# Designing a minibinder for a YdhG-like protein

The binder covers a patch of β-strands and loops on a YdhG-like domain-containing protein from Actinomycetota. This surface mixes aromatic and aliphatic side chains with exposed backbone and several arginines. The binder is a 90-residue, largely helical miniprotein that reaches it through helices 1, 2 and 4 and nearby loops.

Target sequence: MTDPTDPTAHDVPDDVRAFLDAVEGPTRRRDAQTLLALMRRVTGLPPELHGTIVGFGRYRYEYASGRSGEAPAAAFAPRRANSVVYLMDGTGAHADDLARLGPHRTGTGCLYLTNLAQVDLVVLEKVVADAYAALTAGTYGLRAREGGAAG

Starting binder: QKLGIQFNPGLFQFAASGLIDDADFTASEEKKADQIVDEIQKKFEKLESLEEAEKAAAEARKKYKGTPYAPVVKKIVKGMVKVYKEELSQ

Predicted structure:
Amino acid sequence: MTDPTDPTAHDVPDDVRAFLDAVEGPTRRRDAQTLLALMRRVTGLPPELHGTIVGFGRYRYEYASGRSGEAPAAAFAPRRANSVVYLMDGTGAHADDLARLGPHRTGTGCLYLTNLAQVDLVVLEKVVADAYAALTAGTYGLRAREGGAAG
Amino acid sequence: QKLGIQFNPGLFQFAASGLIDDADFTASEEKKADQIVDEIQKKFEKLESLEEAEKAAAEARKKYKGTPYAPVVKKIVKGMVKVYKEELSQ
Repeated sequence: MTDPTDPTAHDVPDDVRAFLDAVEGPTRRRDAQTLLALMRRVTGLPPELHGTIVGFGRYRYEYASGRSGEAPAAAFAPRRANSVVYLMDGTGAHADDLARLGPHRTGTGCLYLTNLAQVDLVVLEKVVADAYAALTAGTYGLRAREGGAAG
Repeated sequence: QKLGIQFNPGLFQFAASGLIDDADFTASEEKKADQIVDEIQKKFEKLESLEEAEKAAAEARKKYKGTPYAPVVKKIVKGMVKVYKEELSQ
């Protein structure tokens, strides 16, 4: 049943909605809705479910060999221990902003956030927006020099 | 020339999430698996040859043998060795 007063209900696919409704724990469920709204706002796109990851948009990457693929340009996952925010361009690209974010842990390409009420959501949205823009500006290169592969 | 491979930073961890989900980990195990995946990614990013990648993959499989993390580790290092084979040519 679509609720016309819920700004996320009209373009959230049924599988994403069912997945998010099934998320255990009130903090994780609330934070998942916050991330859903944040990433829809940043990307202007509906979510897609990739296993247990909610993804938005796509970026294309190429290695020097010409090996290529696509992946979501923004994504999050509601995990048992924390929420995960994927930064496909790497957390190192956002170090200054992340220093101002509030409590978090990082992997090479993701943030681990136990409670979004404890972080600066304006900073988080900027980080996601910057990553999305960098990834979708064109084909994302994965080596210092892109090879001579023709498109 | 010998150049390290810059793995797509988030793509590796994004791909690993599916493997972690399949393992049906507790919350504590899930957090440890994330740390292991990140540790492996950082190590592989510093390697410069397929021989180094194959050695690192074998070491990682041995380190986690008999633990709940072994299946995730095996699949991840197999994928990383494949990237080395494709990018550096032997």

All complexes here are computer models, so every binding outcome is a prediction rather than a measurement. Each variant makes one or more swaps in the binder and is compared with the current lead, initially the starting design.

## Helix 1 and the start of helix 2

F14L replaces a helix 1 phenylalanine that nestles among the target's His50, Ile53, Pro72, Tyr86 and Met88. The variant ranks worse. Leucine keeps most of these neighbours but no longer reaches His50, and the binder's Gly10 and Gln13 lose hydrogen bonds to the target backbone. The smaller side chain probably fills this broad site less well than a flat ring.

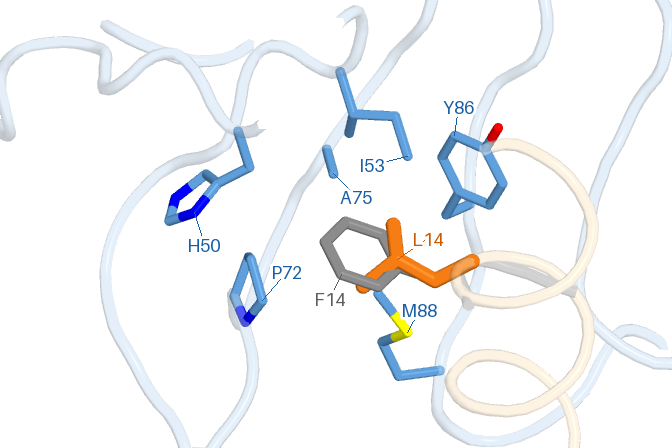
F14L beside the target's His50, Ile53, Tyr86 and Met88, with the old side chain gray, the new one orange and target residues blue. The close-ups each come from a single predicted structure, whose polar contacts are dashed; some don't hold up in repeat predictions, and the text doesn't count them.

In L11I+E30L, the outgoing Leu11 rests against the target's Tyr61, while Glu30 lies along its Arg79 and hydrogen-bonds to the backbone of Arg80 and Ala81. Predicted binding is far weaker. Ile11 still meets Tyr61, but Leu30 merely leans on Arg80. Losing the carboxylate's hydrogen bonds is a plausible cause, though a β-branched isoleucine could also disturb helix 1.

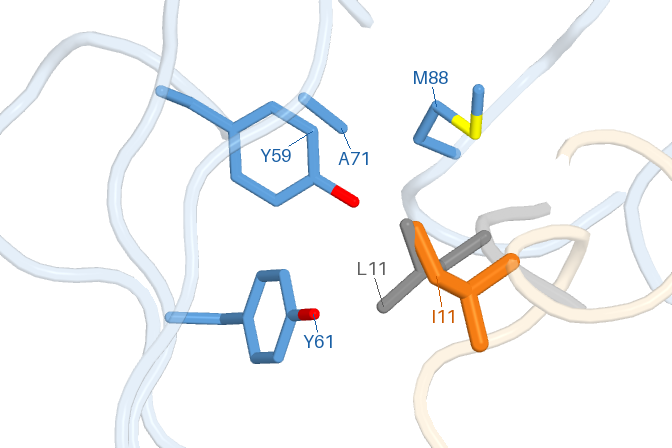
L11I with the target's Tyr59, Tyr61 and Met88.

S17V removes a binder hydroxyl that hydrogen-bonds to the target's Arg79 and Tyr86, from a residue that also touches Ile53. The ranking hardly moves. Valine keeps only the Ile53 contact, which suggests that these hydrogen bonds add little overall, as can happen when water is an equally good partner.

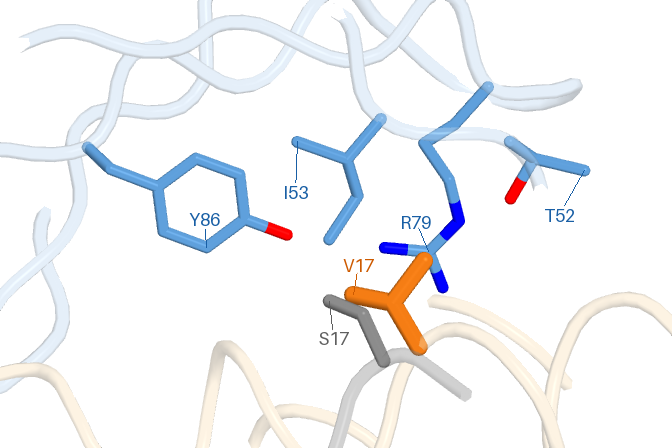
S17V among the target's Ile53, Arg79 and Tyr86.

## Loops and edges of the interface

F25V+E45M changes the binder's loop residue Phe25, whose backbone hydrogen-bonds to the target's Arg80, and Glu45, which just grazes the target's Thr108. The modelled interface deteriorates. Met45 settles against Thr108, but Val25 loses the hydrogen bond. A side chain can influence where its own backbone sits, so the loop may have loosened, although the two swaps cannot be separated.

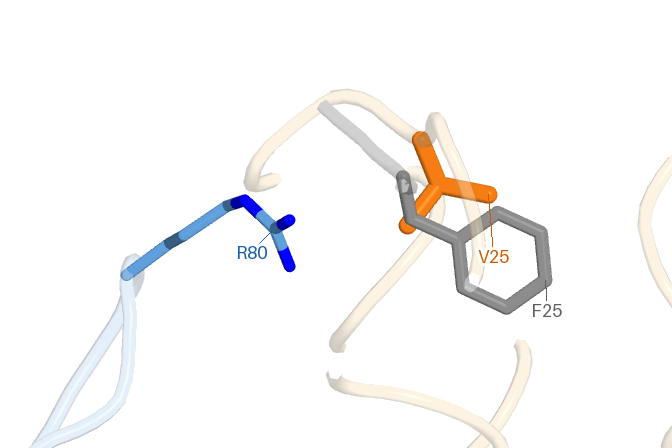
F25V next to the target's Arg80.

P9K alters the proline just before helix 1, which touches the target's Asp89, Gly90 and Thr108. Predicted binding is essentially unchanged. Lysine stays against Gly90 and Thr108 but forms no salt bridge with Asp89, so a nearby opposite charge evidently does not guarantee a pairing.

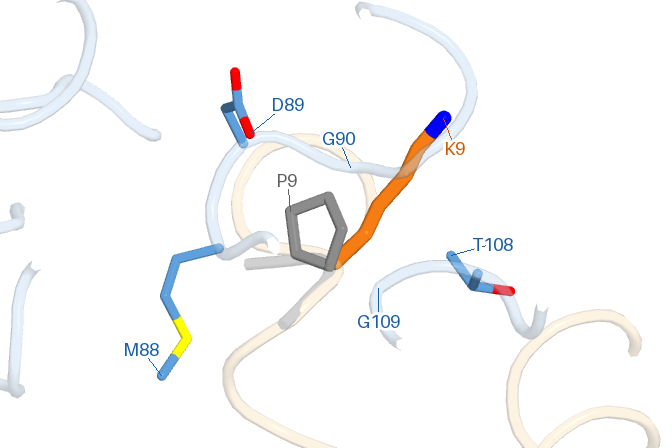
P9K near the target's Asp89, Gly90 and Thr108.

K31Q neutralises a helix 2 lysine that sits close to another positive charge, the target's Arg105. The variant ranks about level with the current lead. Glutamine rests on the target's Ala81 instead. The repulsion was probably mild, since flexible charged side chains can bend apart.

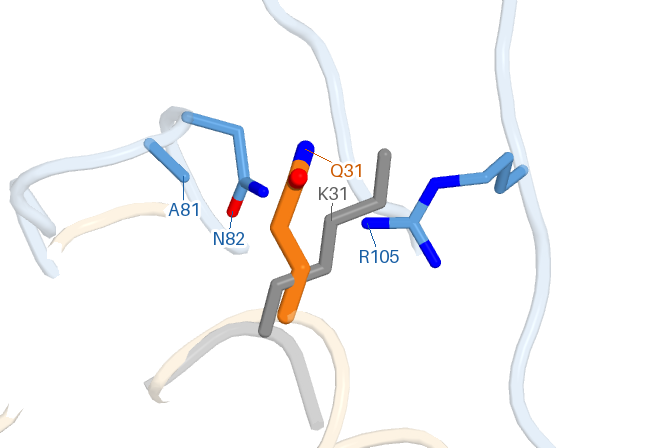
K31Q with the target's Ala81 and Arg105.

E87R reverses the charge of a helix 4 glutamate that lies against the target's Tyr63 and hydrogen-bonds to its Ser65. By the model, the variant is about as likely to bind. Arginine only brushes the target's Ala64 and Ser65, so the original contacts appear dispensable.

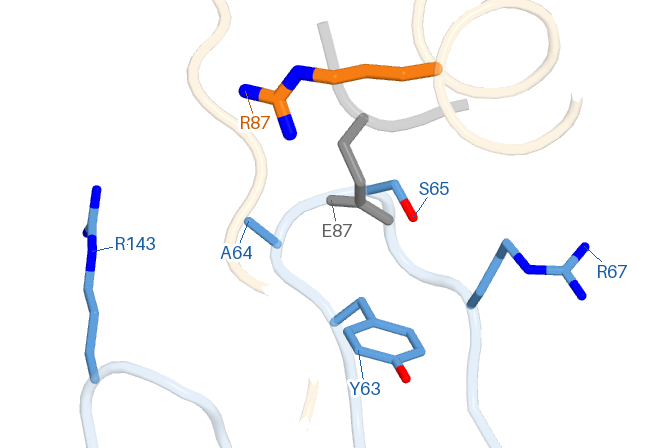
E87R near the target's Tyr63, Ala64, Ser65 and Arg67.

## Helix 1 and its flanking loops

Q13V+F25E swaps the binder's Gln13, which lies along the target's Gly107, Gly109 and Cys110 and hydrogen-bonds to the backbone of the last two, together with Phe25 beside Arg80. This variant ranks far worse, and the model cannot place it reliably. Valine could not reproduce glutamine's side-chain hydrogen bonds, but the loop swap may be responsible too.

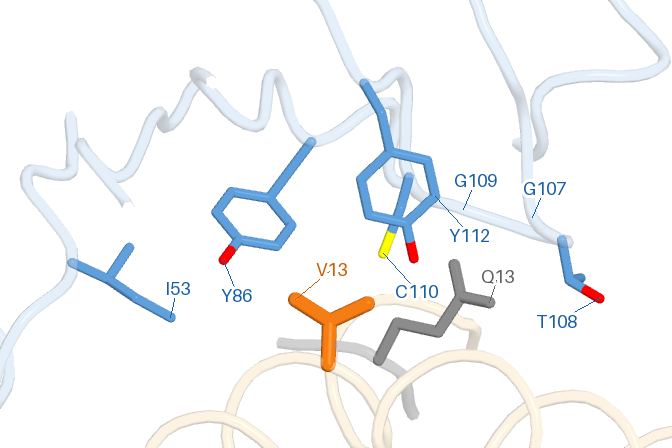
Q13V with the target's Gly107, Gly109 and Cys110.

F25S+K42G again replaces Phe25, with its backbone bond to the target's Arg80, along with the binder's Lys42, which skims the target's Thr108. The variant is predicted to bind worse. Ser25 keeps the backbone bond and Gly42 makes no lasting contact, while the binder's Asp21 and Glu30 each lose a hydrogen bond. The phenyl ring may help organise this region, or glycine may destabilise helix 2.

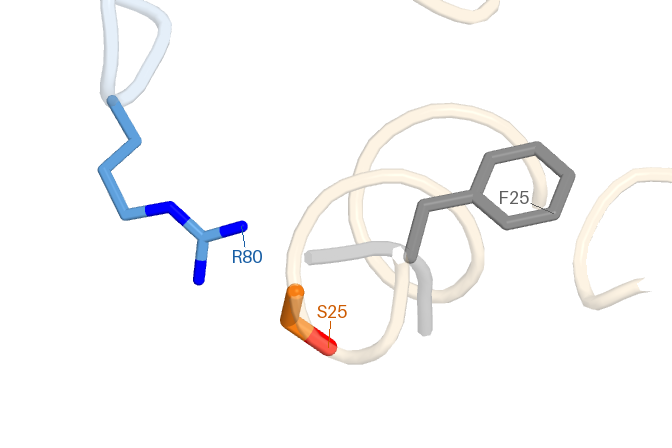
F25S beside the target's Arg80.

F14N returns to the binder's ring among the target's His50, Ile53, Pro72, Tyr86 and Met88. The modelled interface deteriorates sharply. Asparagine touches only Ile53, and the binder shifts its pose. Taken with the leucine result, this suggests that the site needs both bulk and nonpolar surface, and a small amide offers little of either.

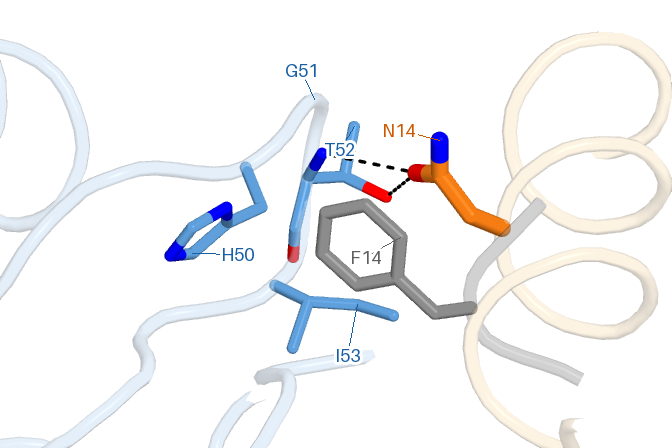
F14N with the target's His50 and Ile53, the old binder overlaid on the new pose.

N8L+D21S replaces two binder residues that each touch and hydrogen-bond to a target partner: Asn8 to Tyr59, and Asp21 to Thr52. There is no clear change in rank. Leu8 moves against the target's Tyr61, Tyr63 and Tyr140, and Ser21 preserves the Thr52 interactions. The new packing may offset hydrogen bonds lost at position 8 and in helix 1.

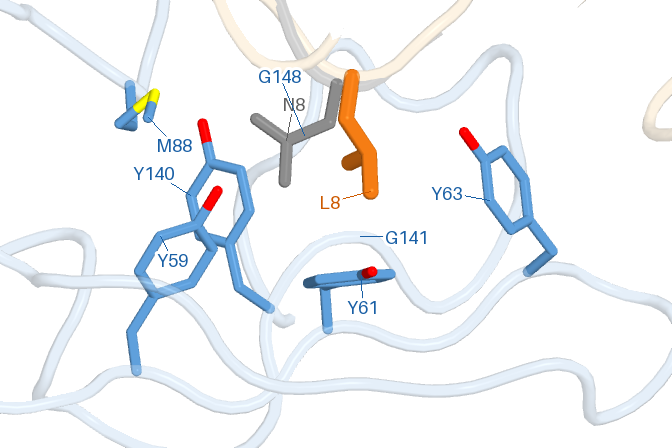
N8L among the target's Tyr59, Tyr61, Tyr63 and Tyr140.

## Around helices 2 and 4

K31Y+E87Y puts tyrosines in place of the binder's Lys31, near the target's Arg105, and Glu87, which meets its Tyr63 and Ser65. The variant is much less likely to bind, by the model, and no dependable pose emerges. Each position has tolerated a flexible polar replacement, so a rigid ring may fit poorly at one or both, but there are no contacts to confirm this.

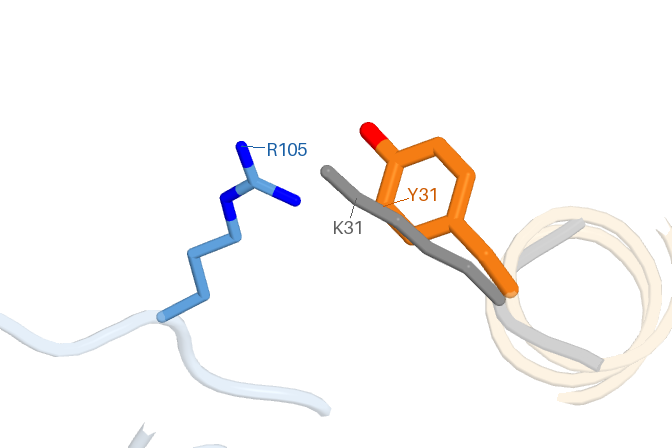
K31Y near the target's Arg105, with the variant overlaid on the earlier design's pose.

T26V exchanges a hydroxyl for a methyl group at a binder loop residue that has only glancing contact with the target's Arg80. Predicted binding is far weaker, with no trustworthy placement of the binder. So slight a contact cannot explain this. Threonine just before a helix often caps it by hydrogen-bonding to the backbone, and Thr26 may do that for helix 2.

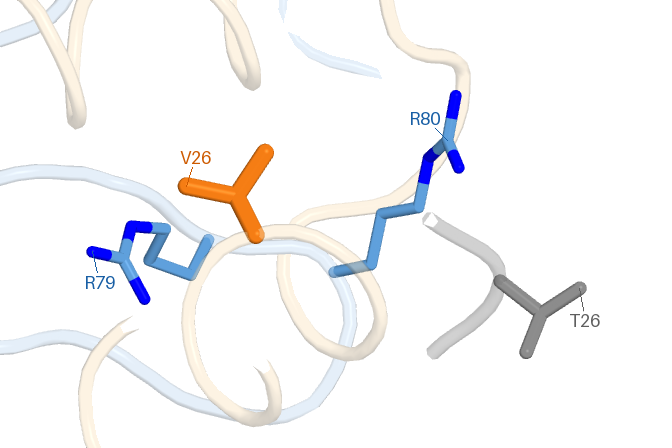
T26V near the target's Arg79 and Arg80, with the variant overlaid on the earlier design's pose.

K42L changes the helix 2 lysine at the fringe of the target's Thr108. It ranks much the same. Leucine also scarcely reaches Thr108, so the added hydrophobic surface probably has little to bury itself against.

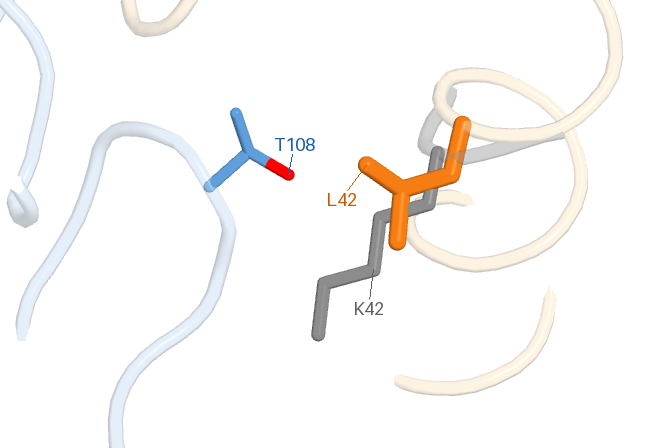
K42L beside the target's Thr108.

V83H replaces a helix 4 valine that rests on the target's Tyr63. The variant is predicted to bind better and becomes the current lead. Histidine keeps the Tyr63 contact and adds a hydrogen bond to the target's Arg67, which also gains a salt bridge with the binder's Glu87. The imidazole ring seems to suit both neighbours, offering a flat face to tyrosine and an acceptor nitrogen to arginine.

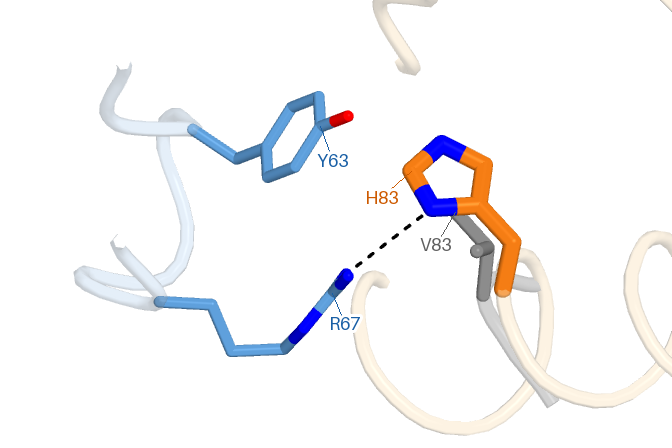
V83H with the target's Tyr63 and Arg67.

## The contact faces of helices 1, 2 and 4

G10D+S17N, made on the His83 design, changes Gly10, whose backbone hydrogen-bonds to that of the target's Met88, and Ser17, which meets the target's Ile53, Arg79 and Tyr86. The variant ranks worse. The pose shifts, and Asp10 touches the target's Leu142 and loses the Met88 bond, while Asn17 still reaches Arg79 and Tyr86. A side chain at position 10 may prevent close approach, though asparagine could contribute as well.

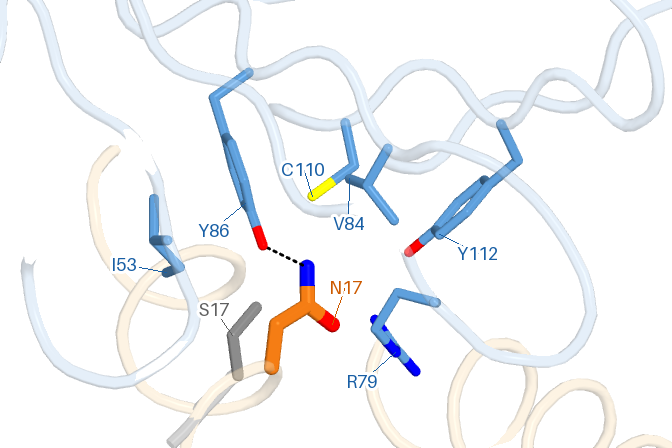
S17N among the target's Ile53, Arg79 and Tyr86.

E87Q removes the charge from the binder's Glu87, which now pairs with the target's Arg67 besides contacting Tyr63 and Ser65. Predicted binding holds steady. Glutamine retains only the Tyr63 contact, suggesting that the new salt bridge is not the main reason His83 helps.

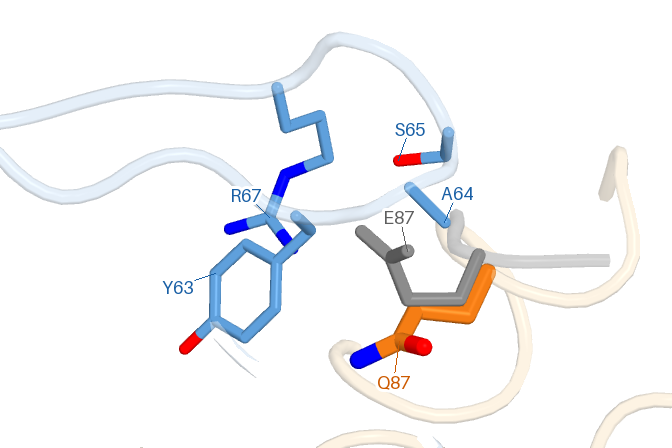
E87Q with the target's Tyr63, Ser65 and Arg67.

G18L+D34E changes Gly18 in helix 1, which has no regular target contact, and Asp34 in helix 2, which forms a salt bridge with the target's Arg79 and touches its Tyr112. The modelled interface improves, and both swaps are carried forward. Leu18 covers the target's Gly51 and Ile53. The longer Glu34 pairs with Arg105 and stays against Tyr112, while the binder's Asp21 comes against Arg79. Added nonpolar burial, a steadier helix 1 or rearranged charge pairs could each account for the gain.

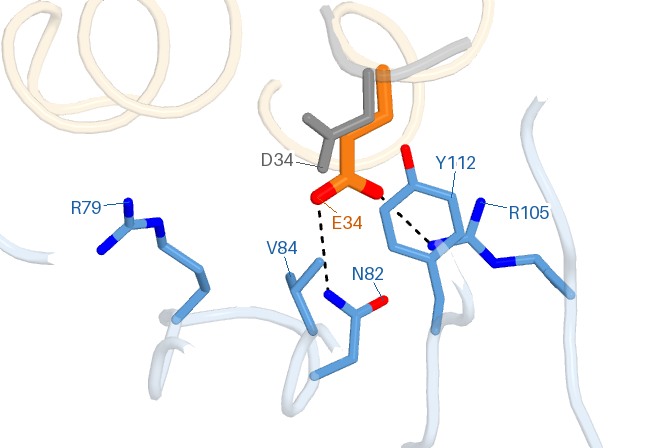
D34E among the target's Arg79, Arg105 and Tyr112.

## The whole interface

The best design overall combines G18L+D34E+V83H. It ranks far better than the start, and its interface is modelled with confidence.

Final binder: QKLGIQFNPGLFQFAASLLIDDADFTASEEKKAEQIVDEIQKKFEKLESLEEAEKAAAEARKKYKGTPYAPVVKKIVKGMVKHYKEELSQ

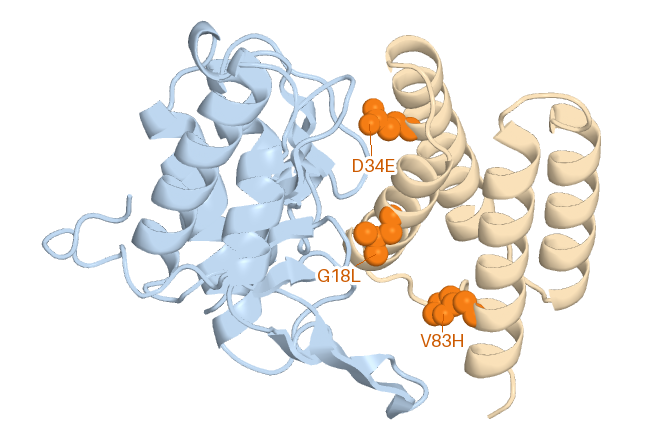
The final complex, with the target pale blue, the binder pale orange and side chains that differ from the start as orange spheres.

The predictions favor a large aromatic at binder position 14, filling the site around the target's Ile53, Tyr86 and Met88. They also favor histidine at 83, serving both Tyr63 and Arg67 on the target. Leucine at 18, extending the nonpolar patch, and glutamate at 34, reaching the target's Arg105, are supported as a pair.

The models also favor keeping the binder's Thr26, perhaps for structural reasons. Gly10, Leu11, Gln13, Phe25 and Glu30 are worth retaining on less direct evidence, since each was changed only alongside another residue. Of these, Gly10, Gln13 and Glu30 suit the target's exposed backbone, offering close approach or hydrogen-bonding partners. Binder positions 8, 9, 17, 21, 31, 42 and 87 each accept at least one alternative with little predicted effect.

The changes to avoid, by these predictions, are a smaller or polar residue at 14, valine at 26, tyrosines at both 31 and 87, and combinations that replace Phe25 or put nonpolar side chains where Gln13 and Glu30 bond to the target's backbone.